Researcher: The target is a DsbA family protein from Streptomycetaceae, with this sequence: MTDGSLPRLELWCELQCPDCRTALDDIRALRAAYGDALTVELRHFPLEKHKHAFAAAQAAEEAFVQGRGWPFVEAVLARVEELDRRGEALLLEVARELGLDAEEMDTALVDGRHTLVVDADQAEGKAIGVTGTPTYVVAGERLDGGKSQQGLRERIVAVLERHRAG

The starting minibinder is: MTPEQRARFGEVFARLFPLYQRMAAADPGGRSALFRFYGGSPDPEAAAALSPAEQEEFDRLFAEYKEFRRLADAEQ

In silico complex, binder last:
Amino acid sequence: MTDGSLPRLELWCELQCPDCRTALDDIRALRAAYGDALTVELRHFPLEKHKHAFAAAQAAEEAFVQGRGWPFVEAVLARVEELDRRGEALLLEVARELGLDAEEMDTALVDGRHTLVVDADQAEGKAIGVTGTPTYVVAGERLDGGKSQQGLRERIVAVLERHRAG
Amino acid sequence: MTPEQRARFGEVFARLFPLYQRMAAADPGGRSALFRFYGGSPDPEAAAALSPAEQEEFDRLFAEYKEFRRLADAEQ
Repeated sequence: MTDGSLPRLELWCELQCPDCRTALDDIRALRAAYGDALTVELRHFPLEKHKHAFAAAQAAEEAFVQGRGWPFVEAVLARVEELDRRGEALLLEVARELGLDAEEMDTALVDGRHTLVVDADQAEGKAIGVTGTPTYVVAGERLDGGKSQQGLRERIVAVLERHRAG
Repeated sequence: MTPEQRARFGEVFARLFPLYQRMAAADPGGRSALFRFYGGSPDPEAAAALSPAEQEEFDRLFAEYKEFRRLADAEQ
């Protein structure tokens, strides 16, 4: 089987969501199991009730531009309670801790260069029935496990294995 | 934002989104690559999926969209 035969795993996520912090354990396990054969794509779904989620999504896109996207996402989610209180100050602090150009990230948040990607992700998520985070999409199947995520990793593996064999 | 501004914001996004989707579908790296490496402008290869008139429309609408987005964020 070739790497080109695995479907991309989309994680619909926002960084002010504590359940998305828990989802990162599944992502780490899936990456360990599949290595470079698996591509995991972050899809933004900022919930309206979370004041800082939209800015955090933009900051995440900037961290991806700077080459440290997933470390940034993981670090912000690890401190989700601080994000709730501190907003942008936390985002820039995490960027500095990771060796990113925090001044450029601040500029990106002001000039709105990433706003369309985030809004477009949210619109697409709504169109395919995403109503909360985290939600996984793989091979056209939308999978969520609610807050517990019980059995979700196994369900994702089942979909991936069907398409690997086929 | 006023109700009129919110309505215009919605109209601007509704016109931008199909253009965005066509470019994202045309980008070899997909949606993830479309804007990520081009400083807030779309990948030029993907932008070629739009006519020159549509590219001009996208640029105008995107500038207007970003201004509305800035206003919406300031209300937070």

Modeller: All structures and binding effects discussed here are computed predictions, not laboratory measurements.

Researcher: What happens with F13V, F17M and Y65N in the binder?

Modeller: Predicted binding is greatly reduced. F13 and F17, in helix 1, and Y65, in helix 4, cover the target helix from T115 to E124, with Y65 hydrogen bonding to T115 and D119. The candidate docks differently, with V13 against target R113, M17 against G112 and N65 making little contact. Losing these broad aromatic surfaces together probably unseats it.

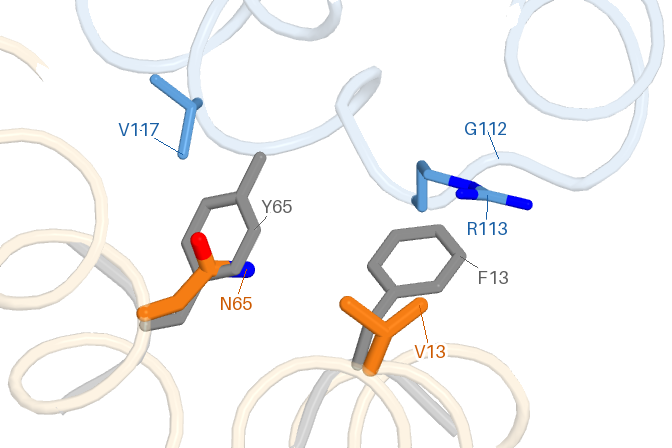
F13V and Y65N near target G112, R113 and V117, with old side chains gray, new ones orange and target residues blue. These views use one predicted model apiece and draw its polar contacts as dashes; some don't hold up in repeat predictions, and the text doesn't count them.

Researcher: And F17H, Q21N and R31Y?

Modeller: The modelled interaction gets much weaker, with no reliable placement. R31, in helix 2, forms salt bridges with target E41 and D121 and hydrogen bonds to the L42 backbone; tyrosine cannot supply that charge. H17 also puts a polar ring against target A120 and A123, so the blame may be shared. Q21 only grazes target E124 to begin with.

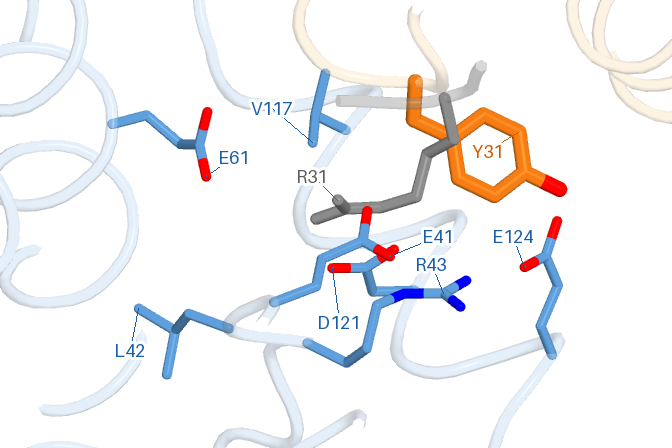
R31Y overlaid on the template's pose, near target E41, R43 and D121.

Researcher: How does F17N with R69Y fare?

Modeller: It is a poorer predicted binder. R69, in helix 4, lies against target F54 and T115 and pairs with D119. In a different pose, Y69 meets target V65, H114 and V117, while N17 just brushes L116. Giving up both an ion pair and a nonpolar ring may explain the move.

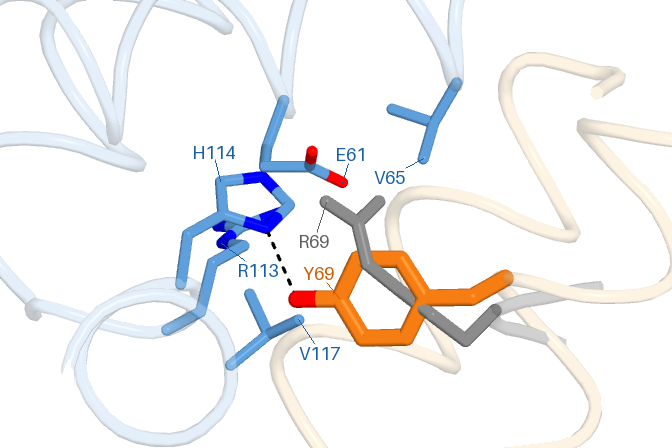
R69Y beside target V65, H114 and V117.

Researcher: What about F37G alone?

Modeller: That is predicted to strengthen binding, and it becomes the template. Neither residue at this loop position keeps steady contact with the target, and binder D73 even loses its contact with target F54, so the contacts don't explain the gain. Glycine may let the loop adopt a more suitable shape.

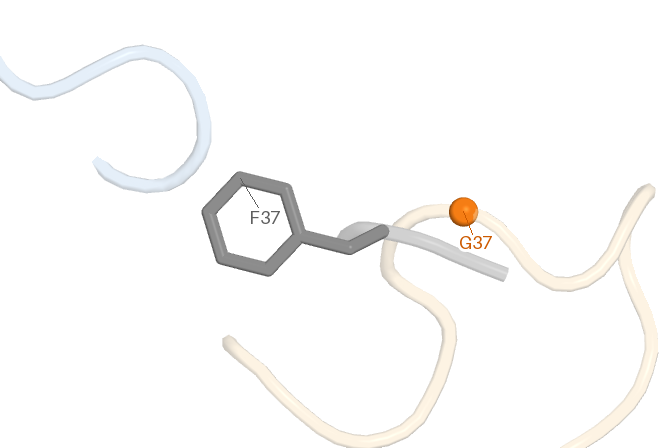
F37G, with no target residue near enough to draw.

Researcher: On that template, what do S32V, F62Y and K66E do?

Modeller: They are expected to hurt badly. In helix 4, F62 rests on target L116 and K66 on G112, while S32 in helix 2 skims E61. The pose changes and none of the replacements holds a contact. A hydroxyl may be awkward beside the leucine, and the charge reversal may be unwelcome near acidic target D111.

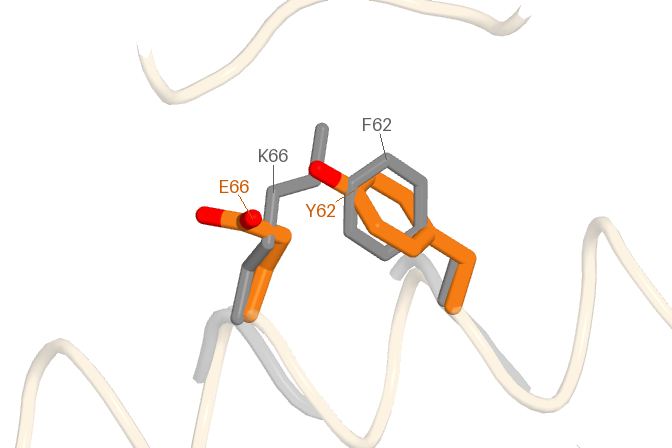
F62Y and K66E, with no target residue within drawing range.

Researcher: Suppose the binder carries Q21N and R31N.

Modeller: Predicted binding is reduced. In this template Q21, in helix 1, hydrogen bonds to target E124, and R31 pairs with E61 as well as E41 and D121. The shorter N21 loses its bond, and neutral N31 keeps only contact with target R43. Binder S32 gains a backbone hydrogen bond to target E41, apparently too little compensation.

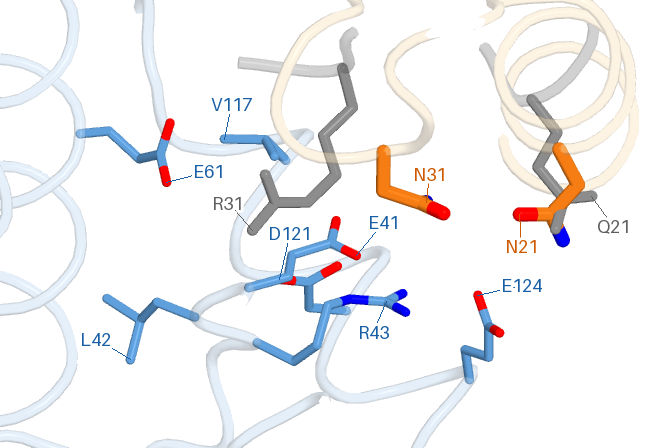
R31N and Q21N with target E41, R43, E61, D121 and E124.

Researcher: What is the outcome for L16V with R31L?

Modeller: This candidate is a far poorer predicted binder and has no dependable pose. L16, in helix 1, only lightly meets target L116. The likelier problem is L31, a nonpolar side chain facing carboxylates that arginine can pair with, although the mutations aren't separated.

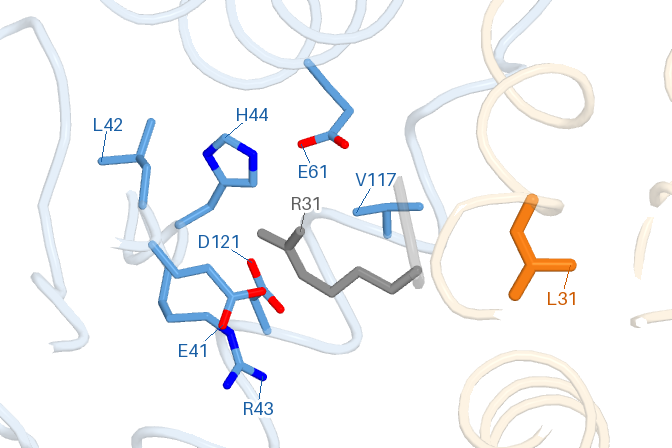
R31L overlaid on the template's pose, among target E41, E61 and D121.

Researcher: And F13H with S32E?

Modeller: They are predicted to weaken binding sharply. F13 spreads across target L116, D119, A120 and A123. H13 ends up by target R113 and H114 in another pose, hydrogen bonding to the latter, and E32 makes no lasting contact. Histidine may be too polar for the original patch, and glutamate could be repelled by target E41 and E61.

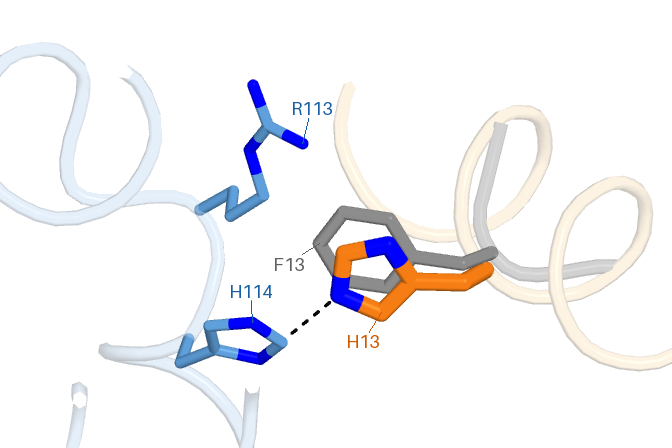
F13H next to target R113 and H114.

Researcher: How about F17V and K66H?

Modeller: The modelled interaction gets weaker. H66 still meets target G112, but V17 scarcely reaches A120, whereas F17 covers A120 and E124. Binder Y65 gains hydrogen bonds to target T115 and L116 but stops resting on D119, and R31 loses its salt bridge to target E41. Valine is probably too short to fill the ring's place.

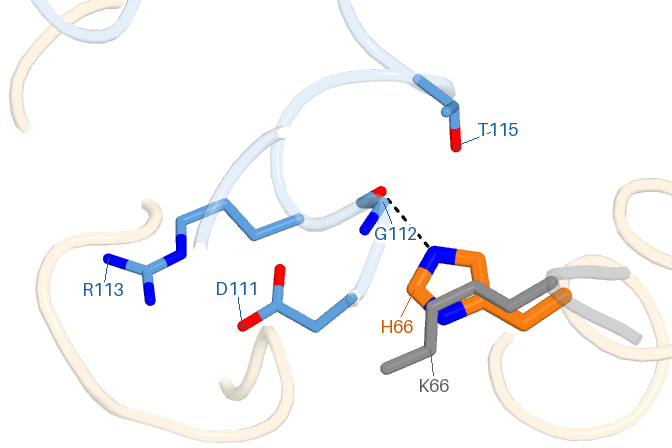
K66H beside target D111, G112, R113 and T115.

Researcher: What comes of Q21L, A33N and D73N?

Modeller: The combination is expected to hurt. Leucine cannot make Q21's hydrogen bond to target E124, and position 33, in helix 2, stays off the target. The binder docks differently, bringing the previously unengaged position 73 of helix 4 against target E41 and F64, with hydrogen bonds to L42 and W70. New contacts in another pose need not mean a better fit.

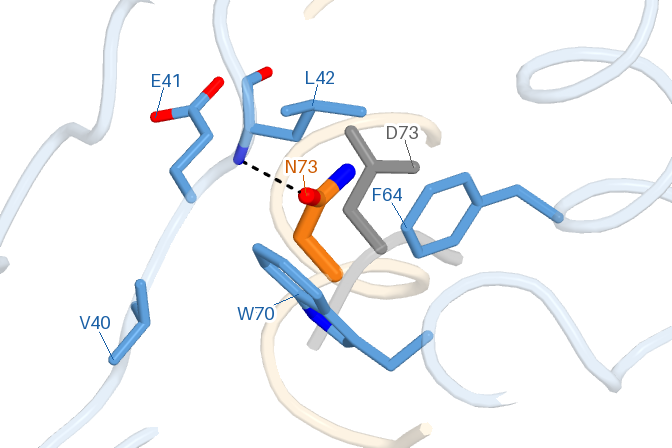
D73N among target E41, L42, F64 and W70.

Researcher: And K66L with Q76R?

Modeller: Predicted binding is heavily reduced, and the binder cannot be placed with confidence. K66 loses its positive charge beside target G112, while the terminal Q76, which grazes target K51, gains one. Lost attraction to nearby target D111 or repulsion from K51 could contribute, but both are guesses.

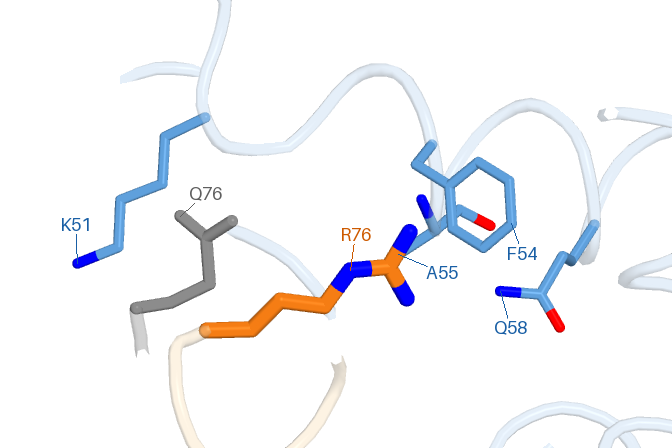
Q76R overlaid on the template's pose, near target K51 and F54.

Researcher: What do S32A and A33N do together?

Modeller: They give a better predicted binder, which is the new template. Position 32 trades a faint contact with target E61 for one with E41, and N33 has no steady partner, so the contacts offer little explanation. Alanine may stabilize helix 2 beside R31. A33N also appears in the poorer D73N candidate, and its own effect is unknown.

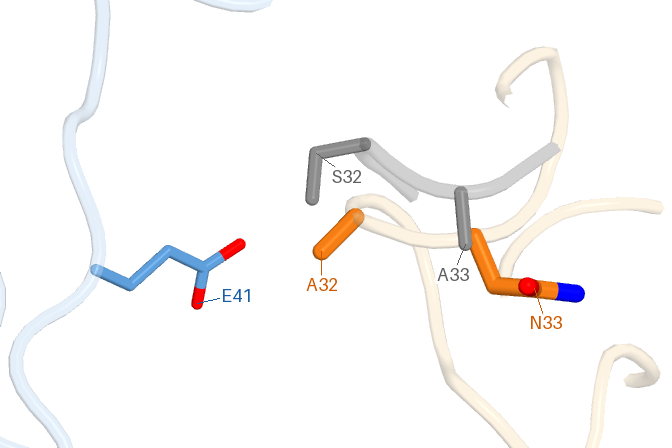
S32A and A33N, with target E41.

Researcher: From there, what about F13V and K66L?

Modeller: These are predicted to weaken binding. V13 keeps target D119 and A120 but loses L116 and A123, and L66 leaves G112. The binder shifts: F17 slides from target A123 and E124 to L116, and Y20 loses A120. Binder R6 gains a salt bridge with target E48, but that seems not to offset the disturbed packing along helix 1.

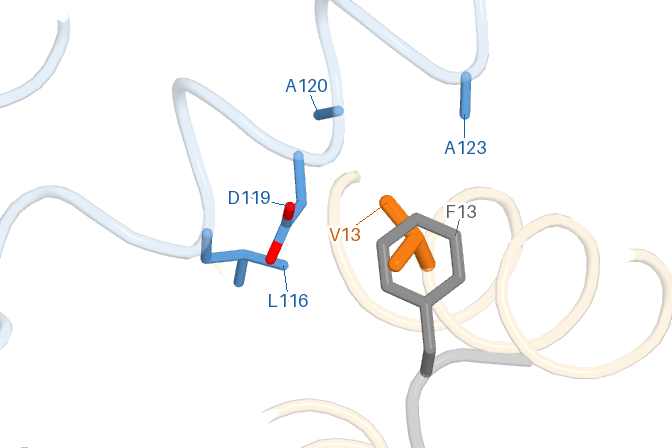
F13V against target L116, D119, A120 and A123.

Researcher: How do R31K and F62N turn out?

Modeller: The modelled interaction becomes far weaker. K31 keeps the salt bridge to target D121 and touches V117, but loses E41, E61 and the L42 backbone. N62 hardly meets target L116, and binder F17 loses target A123. Lysine's compact amino group probably cannot span the partners of arginine's broad guanidinium, though the lost ring at 62 may matter as much.

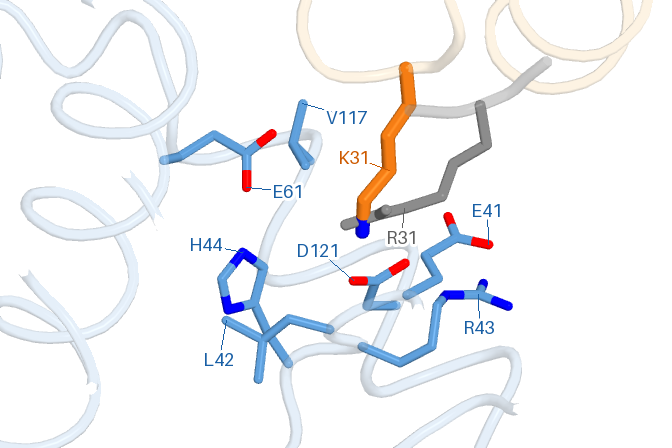
R31K among target E41, L42, E61, V117 and D121.

Researcher: What happens with R6F, S41T and Y65E?

Modeller: Predicted binding is improved, and this candidate takes over as the template. Binder positions 6, in helix 1, and 41, in a loop, have no steady target contact before or after. E65 retains contact with target T115 and L116 and hydrogen bonds to T115, but replaces tyrosine's bond to D119 with a nearby like charge. Binder F13 also loses target L116, and D73 comes near target E88, another like charge. The contacts don't clearly account for the gain, and no single mutation can take credit.

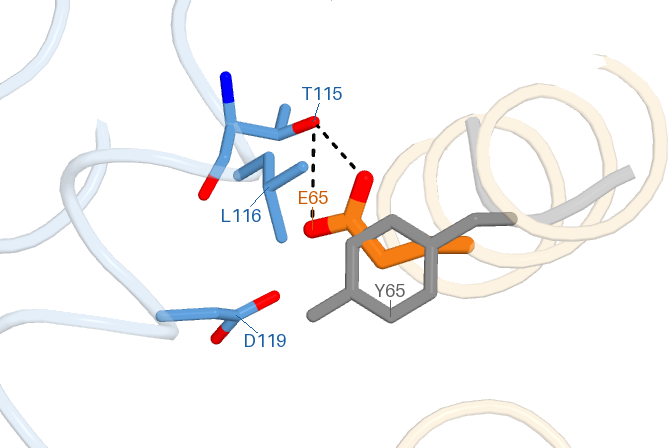
Y65E beside target T115, L116 and D119.

Researcher: And Y20I alone?

Modeller: It is expected to hurt greatly. I20, in helix 1, touches target L116 and A120 just as Y20 does. The losses are elsewhere: binder R31 gives up its salt bridge to target E41, its hydrogen bond to L42 and its contact with R43, while A32 settles against E41. The tyrosine may help hold the binder so that R31 reaches its partners.

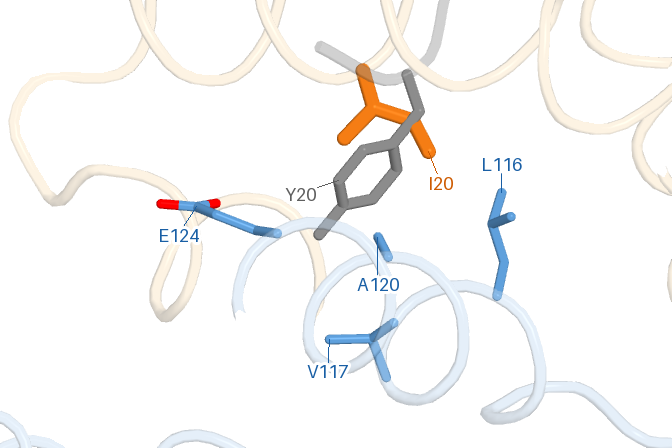
Y20I with target L116, V117, A120 and E124.

Researcher: What about G40E with K66L?

Modeller: Predicted binding is drastically reduced, with no trustworthy pose. Binder G40 sits in a loop that skims target R113. Glutamate might seem complementary there, but the loop may need glycine's flexibility. L66 again replaces the lysine that meets target G112, so either mutation could be responsible.

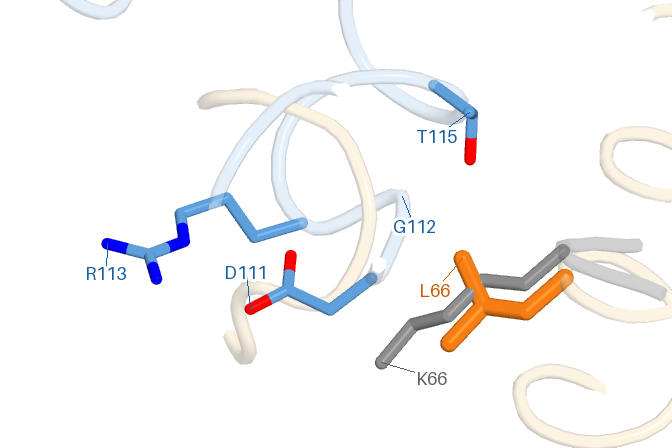
K66L overlaid on the template's pose, near target D111, G112 and T115.

Researcher: Which design is best overall?

Modeller: The one carrying R6F, S32A, A33N, F37G, S41T and Y65E. It is a far better predicted binder than the start, with a confidently modelled interface: MTPEQFARFGEVFARLFPLYQRMAAADPGGRANLFRGYGGTPDPEAAAALSPAEQEEFDRLFAEEKEFRRLADAEQ

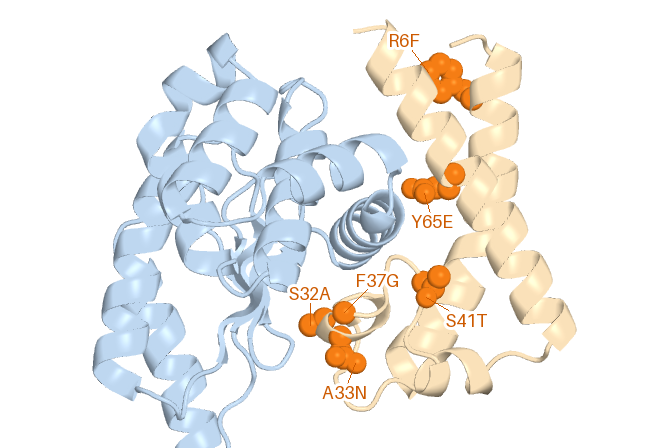
The whole final complex, with the target pale blue, the binder pale orange and side chains that differ from the start as orange spheres.

Researcher: What does this target want from a binder?

Modeller: The predictions favor large nonpolar surfaces over the target helix bearing L116, A120 and A123. Binder F13, F17 and Y20 lie along it, while L16, F35, F58 and F62 gather around target L116. They also favor arginine at binder position 31, reaching target E41, E61, D121 and the L42 backbone. At the edges, binder R36 pairs with target E61, R69 with D119, and K66 meets G112. Binder position 65 accommodates tyrosine or glutamate, both long enough to lie against target T115 and L116.

The modelled gains come with changes mostly outside this core, including glycine at 37 and a candidate with alanine at 32. The predictions argue against smaller or more polar residues at 13, 17 and 62, against isoleucine at 20, and against replacing R31 or K66. Of those warnings, only Y20I rests on a lone mutation; the rest are inferred from combinations.